# Fitting a minibinder to the small subunit of acetolactate synthase

The target, the acetolactate synthase small subunit from Eubacteriales (possibly one domain of it): MKKFTIDLFVNNRFGVLNRITGLYCKRAYNIESIQAGPTEIPGCTKIEIVSTGDDYMRTQVISQLEKLYDVRKVELLSEMDGE

The starting binder, 84 residues long: SSPLLSIKVKFRRNPNAKASEEDKNLGDELIQLIGNLIEAHKDKPGKPIEVIKNTGASKEELEKEKEKIEKAFKGVADVEAEVT

The site pairs a helix with a strand. The binder's first helix runs past the target's Asn12 and Phe14, then along a target helix bearing Leu17, Asn18, Thr21 and Cys25. Beside it, the binder's second strand makes backbone hydrogen bonds from Glu50, Ile52 and Asn54 to the target's Glu32, Ile34 and Ala36.

Every structure and outcome here comes from computation, not from measurement. Each step makes replacements in the parent, the best binder so far, and is compared with it.

## Step 1: lysine in place of Ile49, tryptophan in place of Val51

This pair is predicted to bind far worse. Both positions lie on the binder's pairing strand, where Ile49 grazes the target's Ile31 and Glu32, and Val51 rests against its Ile34. The variant has no reliable binding pose. A large indole may crowd the space between strand and helix, though the new charge could also contribute.

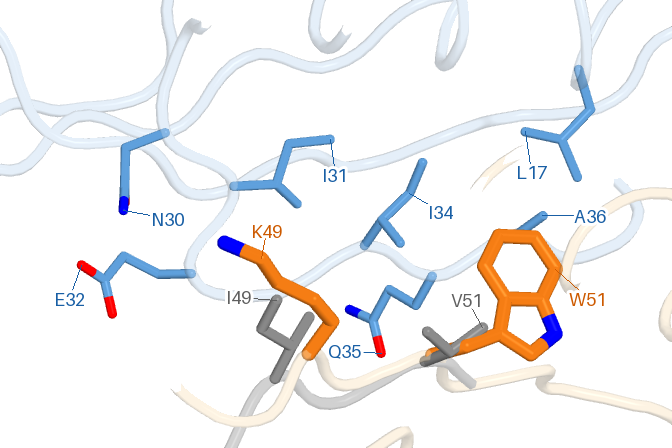
Trp51 and Lys49 near the target's Ile31, Glu32 and Ile34, with old side chains gray, new ones orange and target residues blue. Throughout, dashed lines are the polar contacts of just the one model drawn; only those that persist from model to model count as bonds in the text.

## Step 2: alanine in place of His41, leucine in place of Pro48, aspartate in place of Ile52, glycine in place of Asn54

The calculation strongly disfavors this set and cannot place it with confidence. In the parent, His41 hydrogen-bonds to the backbone of the target's Ile31, while Pro48 only brushes its Glu32. Alanine cannot make that side-chain bond. Aspartate and glycine are also poor strand formers, so they may unsettle the backbone pairing at binder positions 52 and 54.

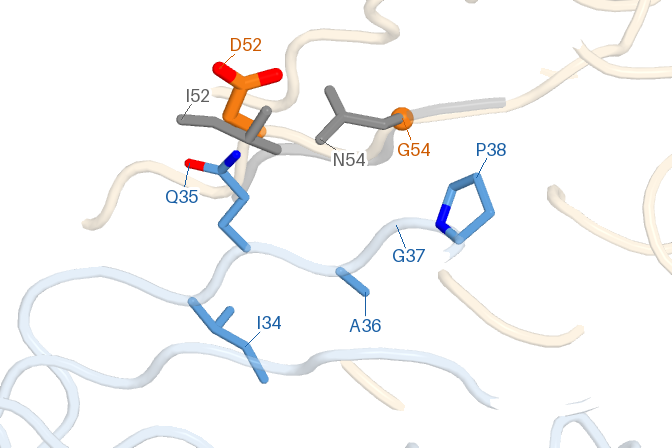
Asp52 and Gly54 beside target residues Ile34 to Pro38, with the variant laid onto the parent's pose.

## Step 3: histidine in place of Leu33, leucine in place of Glu39

A much weaker binder is expected. On the binder's helix, Leu33 nestles among the target's Leu17, Thr21 and Ile34, and Glu39 lies against its Cys25. No dependable pose emerges for the variant. A rigid, polar ring may fit that largely nonpolar patch badly, but the two effects cannot be separated.

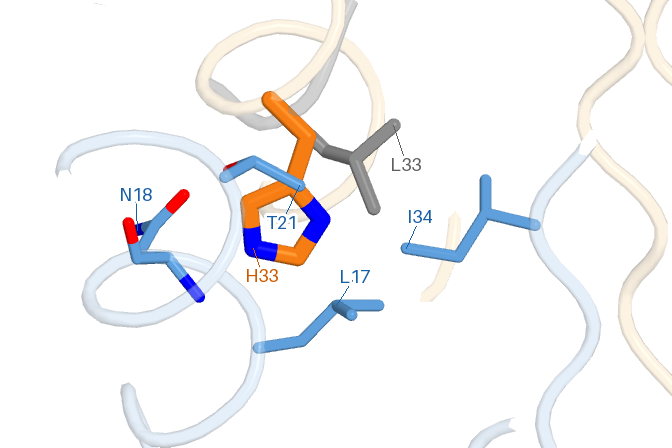
Histidine in place of Leu33, near the target's Leu17, Asn18, Thr21 and Ile34.

## Step 4: valine in place of Ala40, arginine in place of Ile52

These replacements are expected to hurt, and the pose becomes uncertain. Ala40, at the end of the binder's helix, already touches the target's Cys25, so branched valine may lack room. On the strand, arginine puts a long, charged chain where isoleucine leaned on the target's Gln35.

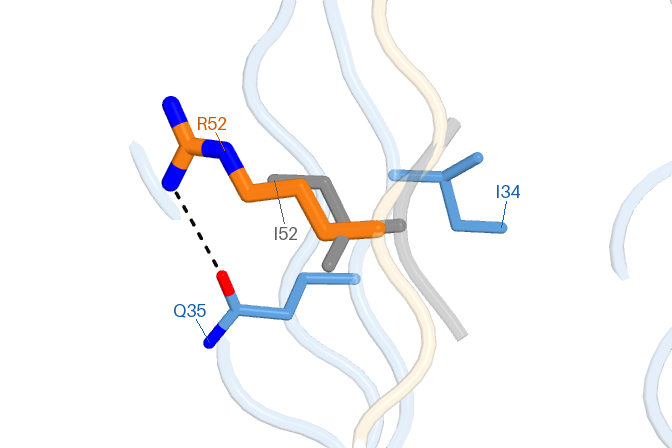
Arginine in place of Ile52, beside the target's Ile34 and Gln35.

## Step 5: glycine in place of Ala40, arginine in place of Lys44

The calculation favors this pair, and it becomes the parent. Gly40 only skims the target's Cys25 and Ala28. In the following loop, Arg44 makes no lasting contact, whereas lysine hydrogen-bonded to the backbone of the target's Ala28. These reduced contacts do not explain the gain.

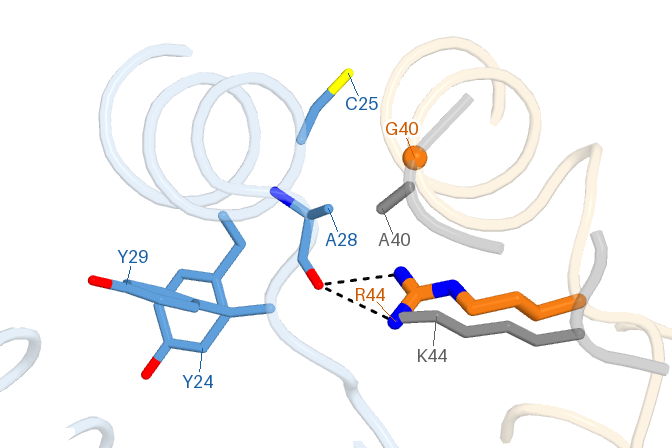
Gly40 and Arg44 near the target's Tyr24, Cys25, Ala28 and Tyr29.

## Step 6: phenylalanine in place of Leu33, isoleucine in place of Val51

Predicted binding is far worse, with no trustworthy pose. The parent's Leu33 meets the target's Leu17 and Thr21, and its Val51 meets the target's Ile34. Both replacements stay hydrophobic but add volume, suggesting that shape matters here as well as greasiness.

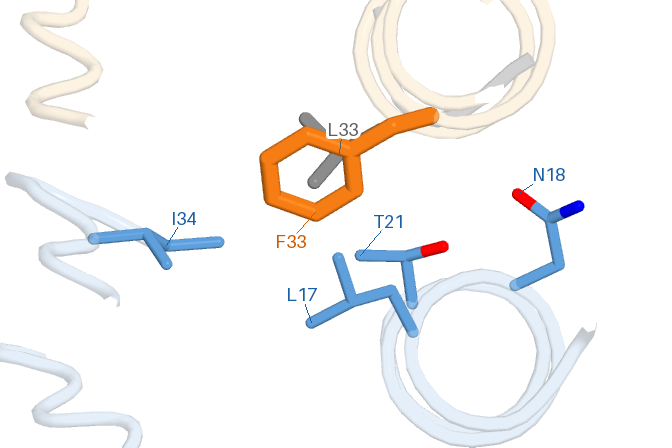
Phenylalanine in place of Leu33, among the target's Leu17, Asn18, Thr21 and Ile34.

## Step 7: aspartate in place of Glu29, isoleucine in place of Leu33, arginine in place of Asn36, valine in place of Ile49

The combination is strongly disfavored by the calculation, which finds no convincing pose. Three replacements alter the helix face that meets the target's Leu17, Asn18 and Thr21, while the fourth trims a marginal strand contact. The binder's Asn36 hydrogen-bonds to the target's Thr21 and Asn18 backbone, a close fit that bulky arginine would probably struggle to copy.

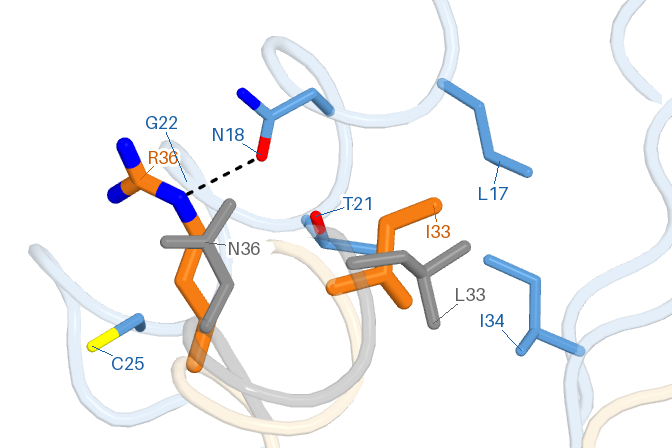
Arg36 and Ile33 facing the target's Leu17, Asn18, Thr21, Gly22, Cys25 and Ile34.

## Step 8: aspartate in place of Asn36, lysine in place of Arg44

This variant is predicted to bind much worse. Asp36 keeps the hydrogen bond to the target's Thr21, but both it and Leu33 lose their bonds to the target's Asn18. Lys44 regains its bond to the target's Ala28 backbone. Aspartate is the likelier cause, since it resembles asparagine in shape but carries a charge and cannot donate a side-chain hydrogen bond.

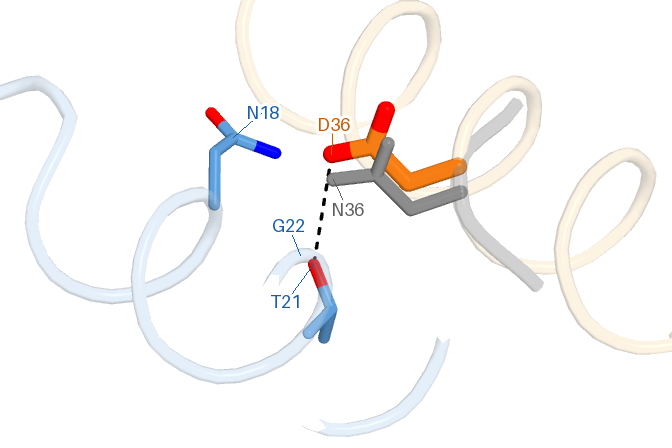
Aspartate in place of Asn36, beside the target's Asn18, Thr21 and Gly22.

## Step 9: methionine in place of Leu33 and of Lys53

A stronger binder is expected, and both methionines are carried forward. Met33 keeps leucine's packing against the target's Leu17 and Thr21, though not its backbone bond to Asn18. Met53 rests on the target's Ala36, as lysine did, without the charge.

The binder's Glu29 gains a hydrogen bond to the target's Leu17 backbone, and Asn36 adds one to its Asn18, while Val51 eases off its Ile34. Flexible, nonpolar side chains may let the helix settle more comfortably.

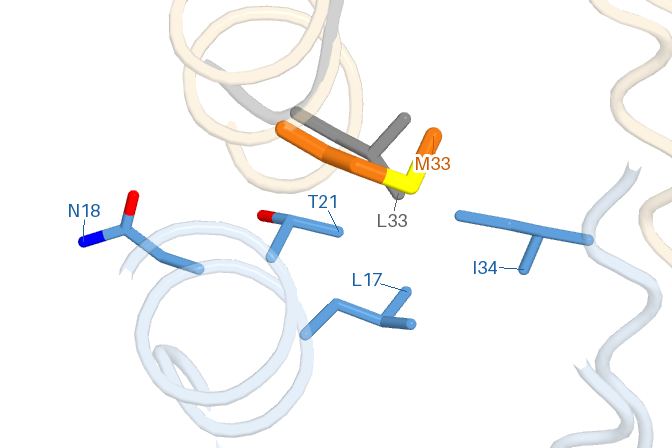
Methionine in place of Leu33, near the target's Leu17, Asn18, Thr21 and Ile34.

## Step 10: leucine in place of Met33, alanine in place of Gly40

Predicted binding is about the same, so the parent stays. Leu33 covers the target's Leu17 and Thr21, and Ala40 sits against its Cys25 again. Val51 recovers its packing as Glu29 loses its hydrogen bond. Unless their effects cancel, neither Met33 nor Gly40 seems essential to the earlier gains.

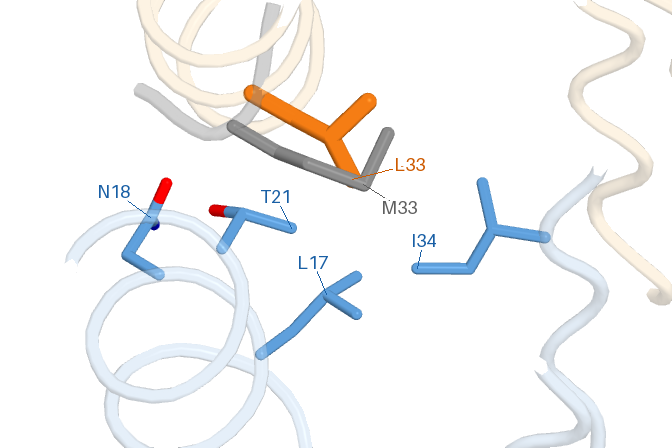
Leucine in place of Met33, near the target's Leu17, Asn18, Thr21 and Ile34.

## Step 11: glutamate in place of Lys47, isoleucine in place of Met53

The calculation sees little difference, and neither is kept. Binder loop position 47 makes no persistent contact with either charge. Ile53 touches the target's Ala36 more lightly than methionine does, perhaps offset by Val51 returning to the target's Ile34.

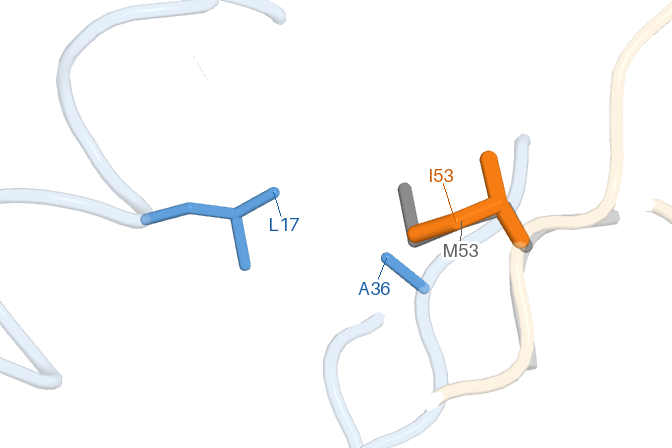
Isoleucine in place of Met53, near the target's Leu17 and Ala36.

## Step 12: asparagine in place of Gln32, tryptophan in place of Val51

Together these are expected to hurt badly. The shorter Asn32 scarcely reaches the target's Asn18, while Trp51 presses on its Thr21 and Ile34, making more contact than valine did. Further along the binder's helix, Glu22 shifts from the target's Asn12 to Phe14, Asn25 loses Phe14, and Glu29 loses its hydrogen bond. The indole may be wedging the helix out of position.

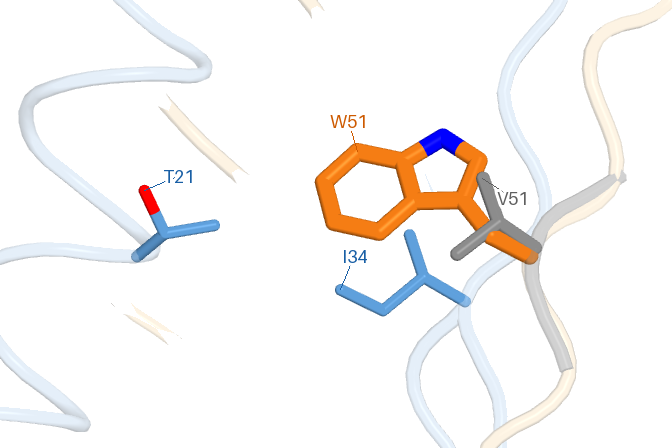
Tryptophan in place of Val51, beside the target's Thr21 and Ile34.

## Step 13: aspartate in place of Glu29, asparagine in place of Met33, methionine in place of His41, glutamine in place of Arg44

This set is predicted to bind worse. Asp29 hydrogen-bonds to the target's backbone from Gly15 to Asn18, and Asn33 bonds to its Thr21. Met41 packs against the target's Tyr24, Cys25 and Ile31, with Gln44 taking over histidine's backbone bond.

However, the binder's Asn36 loses the target's Thr21, and Leu37 loses its Ile31. The new hydrogen bonds apparently cannot repay those losses and the cost of taking polar groups out of water.

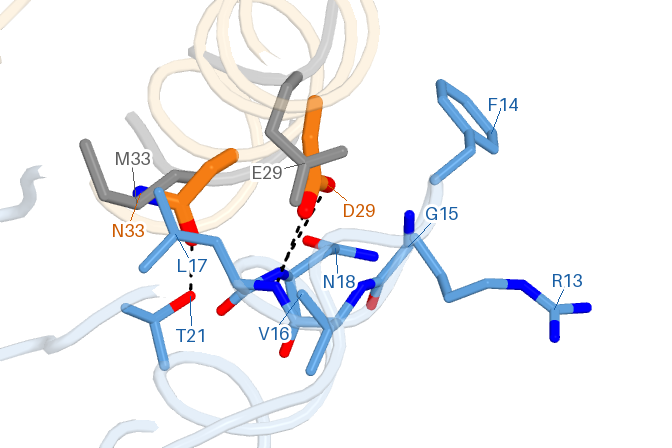
Asp29 and Asn33 along target residues Arg13 to Asn18 and Thr21.

## Step 14: alanine in place of Gly40, phenylalanine in place of Met53

The calculation disfavors the pair. Ala40 packs against the target's Cys25, and Phe53 reaches its Leu17 as well as Ala36, so the contacts offer no explanation. Since alanine appeared in a neutral variant in step 10, the rigid ring is the likelier liability.

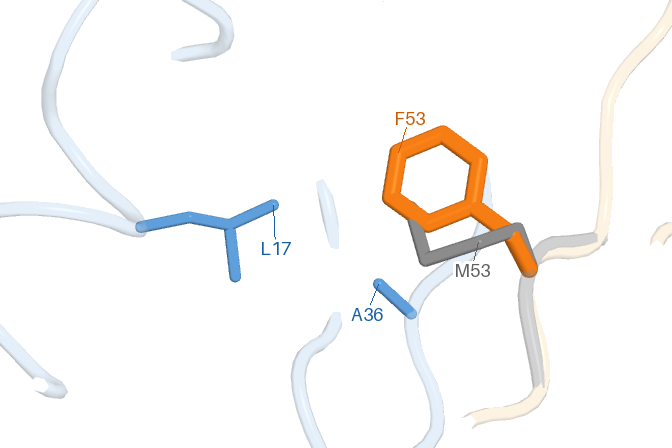
Phenylalanine in place of Met53, near the target's Leu17 and Ala36.

## Step 15: isoleucine in place of Leu37, arginine in place of Lys47

No real change in binding is predicted, and the parent stands. On the helix, Ile37 trades leucine's firm contact with the target's Ile31 for light ones with Thr21, Ile31 and Ile34. Arg47 just brushes the target's Glu32, and Val51 regains its packing. The nonpolar contact seems to be redistributed without net gain.

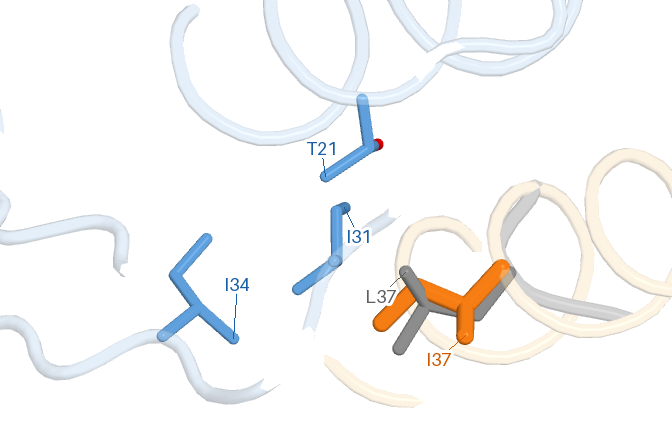
Isoleucine in place of Leu37, among the target's Thr21, Ile31 and Ile34.

## Step 16: threonine in place of Asn36, lysine in place of Met53

A weaker binder is expected. Thr36 retains one hydrogen bond to the target's Asn18 but loses those to its backbone and to Thr21, plausibly because one hydroxyl cannot do an amide's work. Lys53 hardly meets the target's Ala36. The binder's Leu37 also slips off the target's Ile31, and Glu39 off its Cys25.

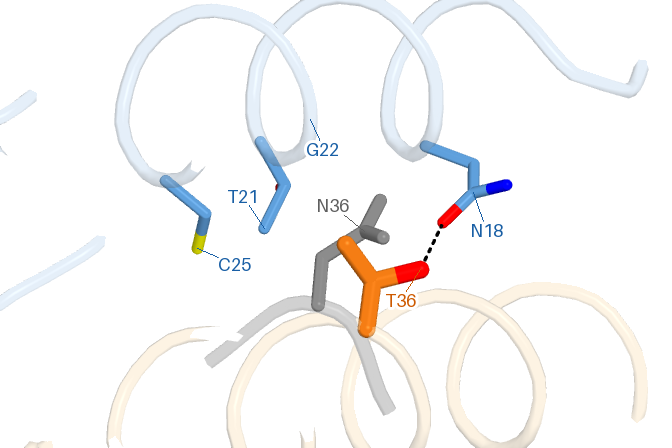
Threonine in place of Asn36, near the target's Asn18, Thr21, Gly22 and Cys25.

## Step 17: threonine in place of Ser20, aspartate in place of Gly46, threonine in place of Ile52, arginine in place of Lys68

The variant is predicted to bind better and becomes the parent. Thr52, branched and well suited to a strand, preserves the backbone pairing and the contact with the target's Gln35. Thr20 grazes the target's Asn12 as serine did, while Asp46 in a loop and Arg68 in the second helix make no steady contact.

The binder's Met33 gains the target's Ile34, and Glu29 lets go of its Leu17. Nothing here clearly explains the improvement or credits any one replacement.

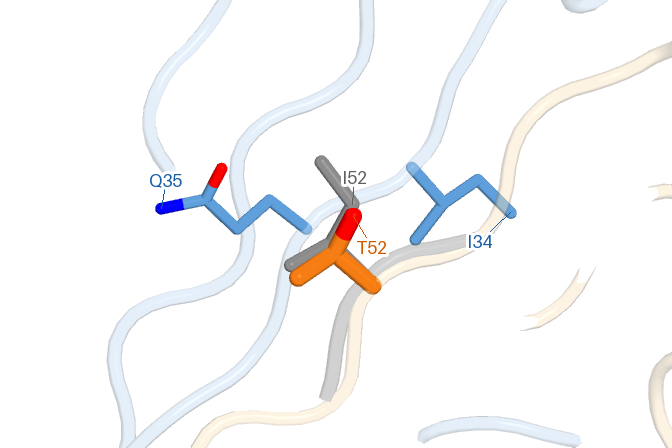
Threonine in place of Ile52, beside the target's Ile34 and Gln35.

## Step 18: glutamate in place of Asp28, lysine in place of Met33

The calculation strongly disfavors this pair and gives no credible pose. In the parent's helix, Asp28 lies against the target's Phe14, and Met33 against its Thr21 and Ile34. Glutamate merely lengthens an acid, so burying lysine's charge is the more probable problem.

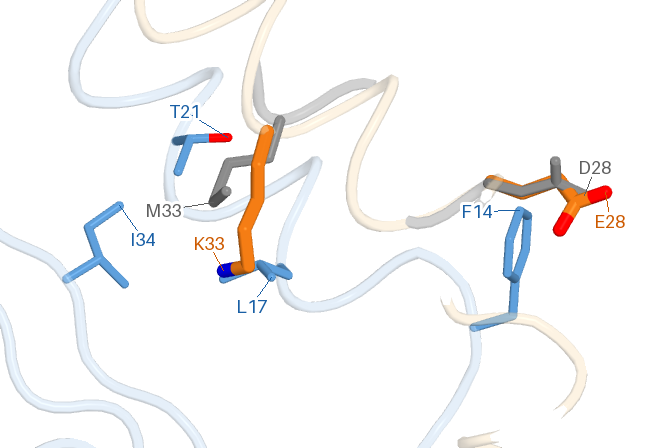
Lys33 and Glu28 near the target's Phe14, Leu17, Thr21 and Ile34, with the variant laid onto the parent's pose.

## What this target wants from a binder

The best design overall comes from step 17: SSPLLSIKVKFRRNPNAKATEEDKNLGDELIQMIGNLIEGHKDRPDKPIEVTMNTGASKEELEKEKERIEKAFKGVADVEAEVT

It carries Thr20, Met33, Gly40, Arg44, Asp46, Thr52, Met53 and Arg68. It is predicted to bind far better than the start, with a confidently modelled interface.

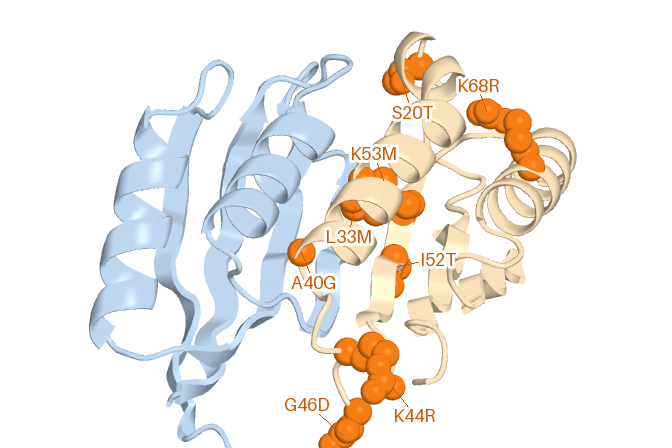
The final complex, with the target pale blue, the binder pale orange and side chains that differ from the start as orange spheres.

On the binder's helix, the predictions favor methionine or leucine at position 33, facing the nonpolar patch around the target's Thr21 and Ile34. They favor asparagine at 36 to hydrogen-bond with the target's Asn18 and Thr21, leucine or isoleucine at 37 near its Ile31, and glycine or alanine at 40 beside its Cys25. The best design also retains His41, bonded to the target's Ile31 backbone, and helix contacts with its Phe14.

On the strand, they favor intact backbone pairing at binder positions 50, 52 and 54, with compact valine at 51, threonine or isoleucine at 52, and methionine or isoleucine at 53. Loop position 47 appears to accept either charge.

The calculations discourage aromatic rings at 33, 51 and 53, polar or charged side chains at 33, and giving up Asn36, although each of these was tested only alongside other replacements. Extra contacts alone do not earn a better prediction, particularly when they disturb the helix's fit against the target's Asn18 and Thr21.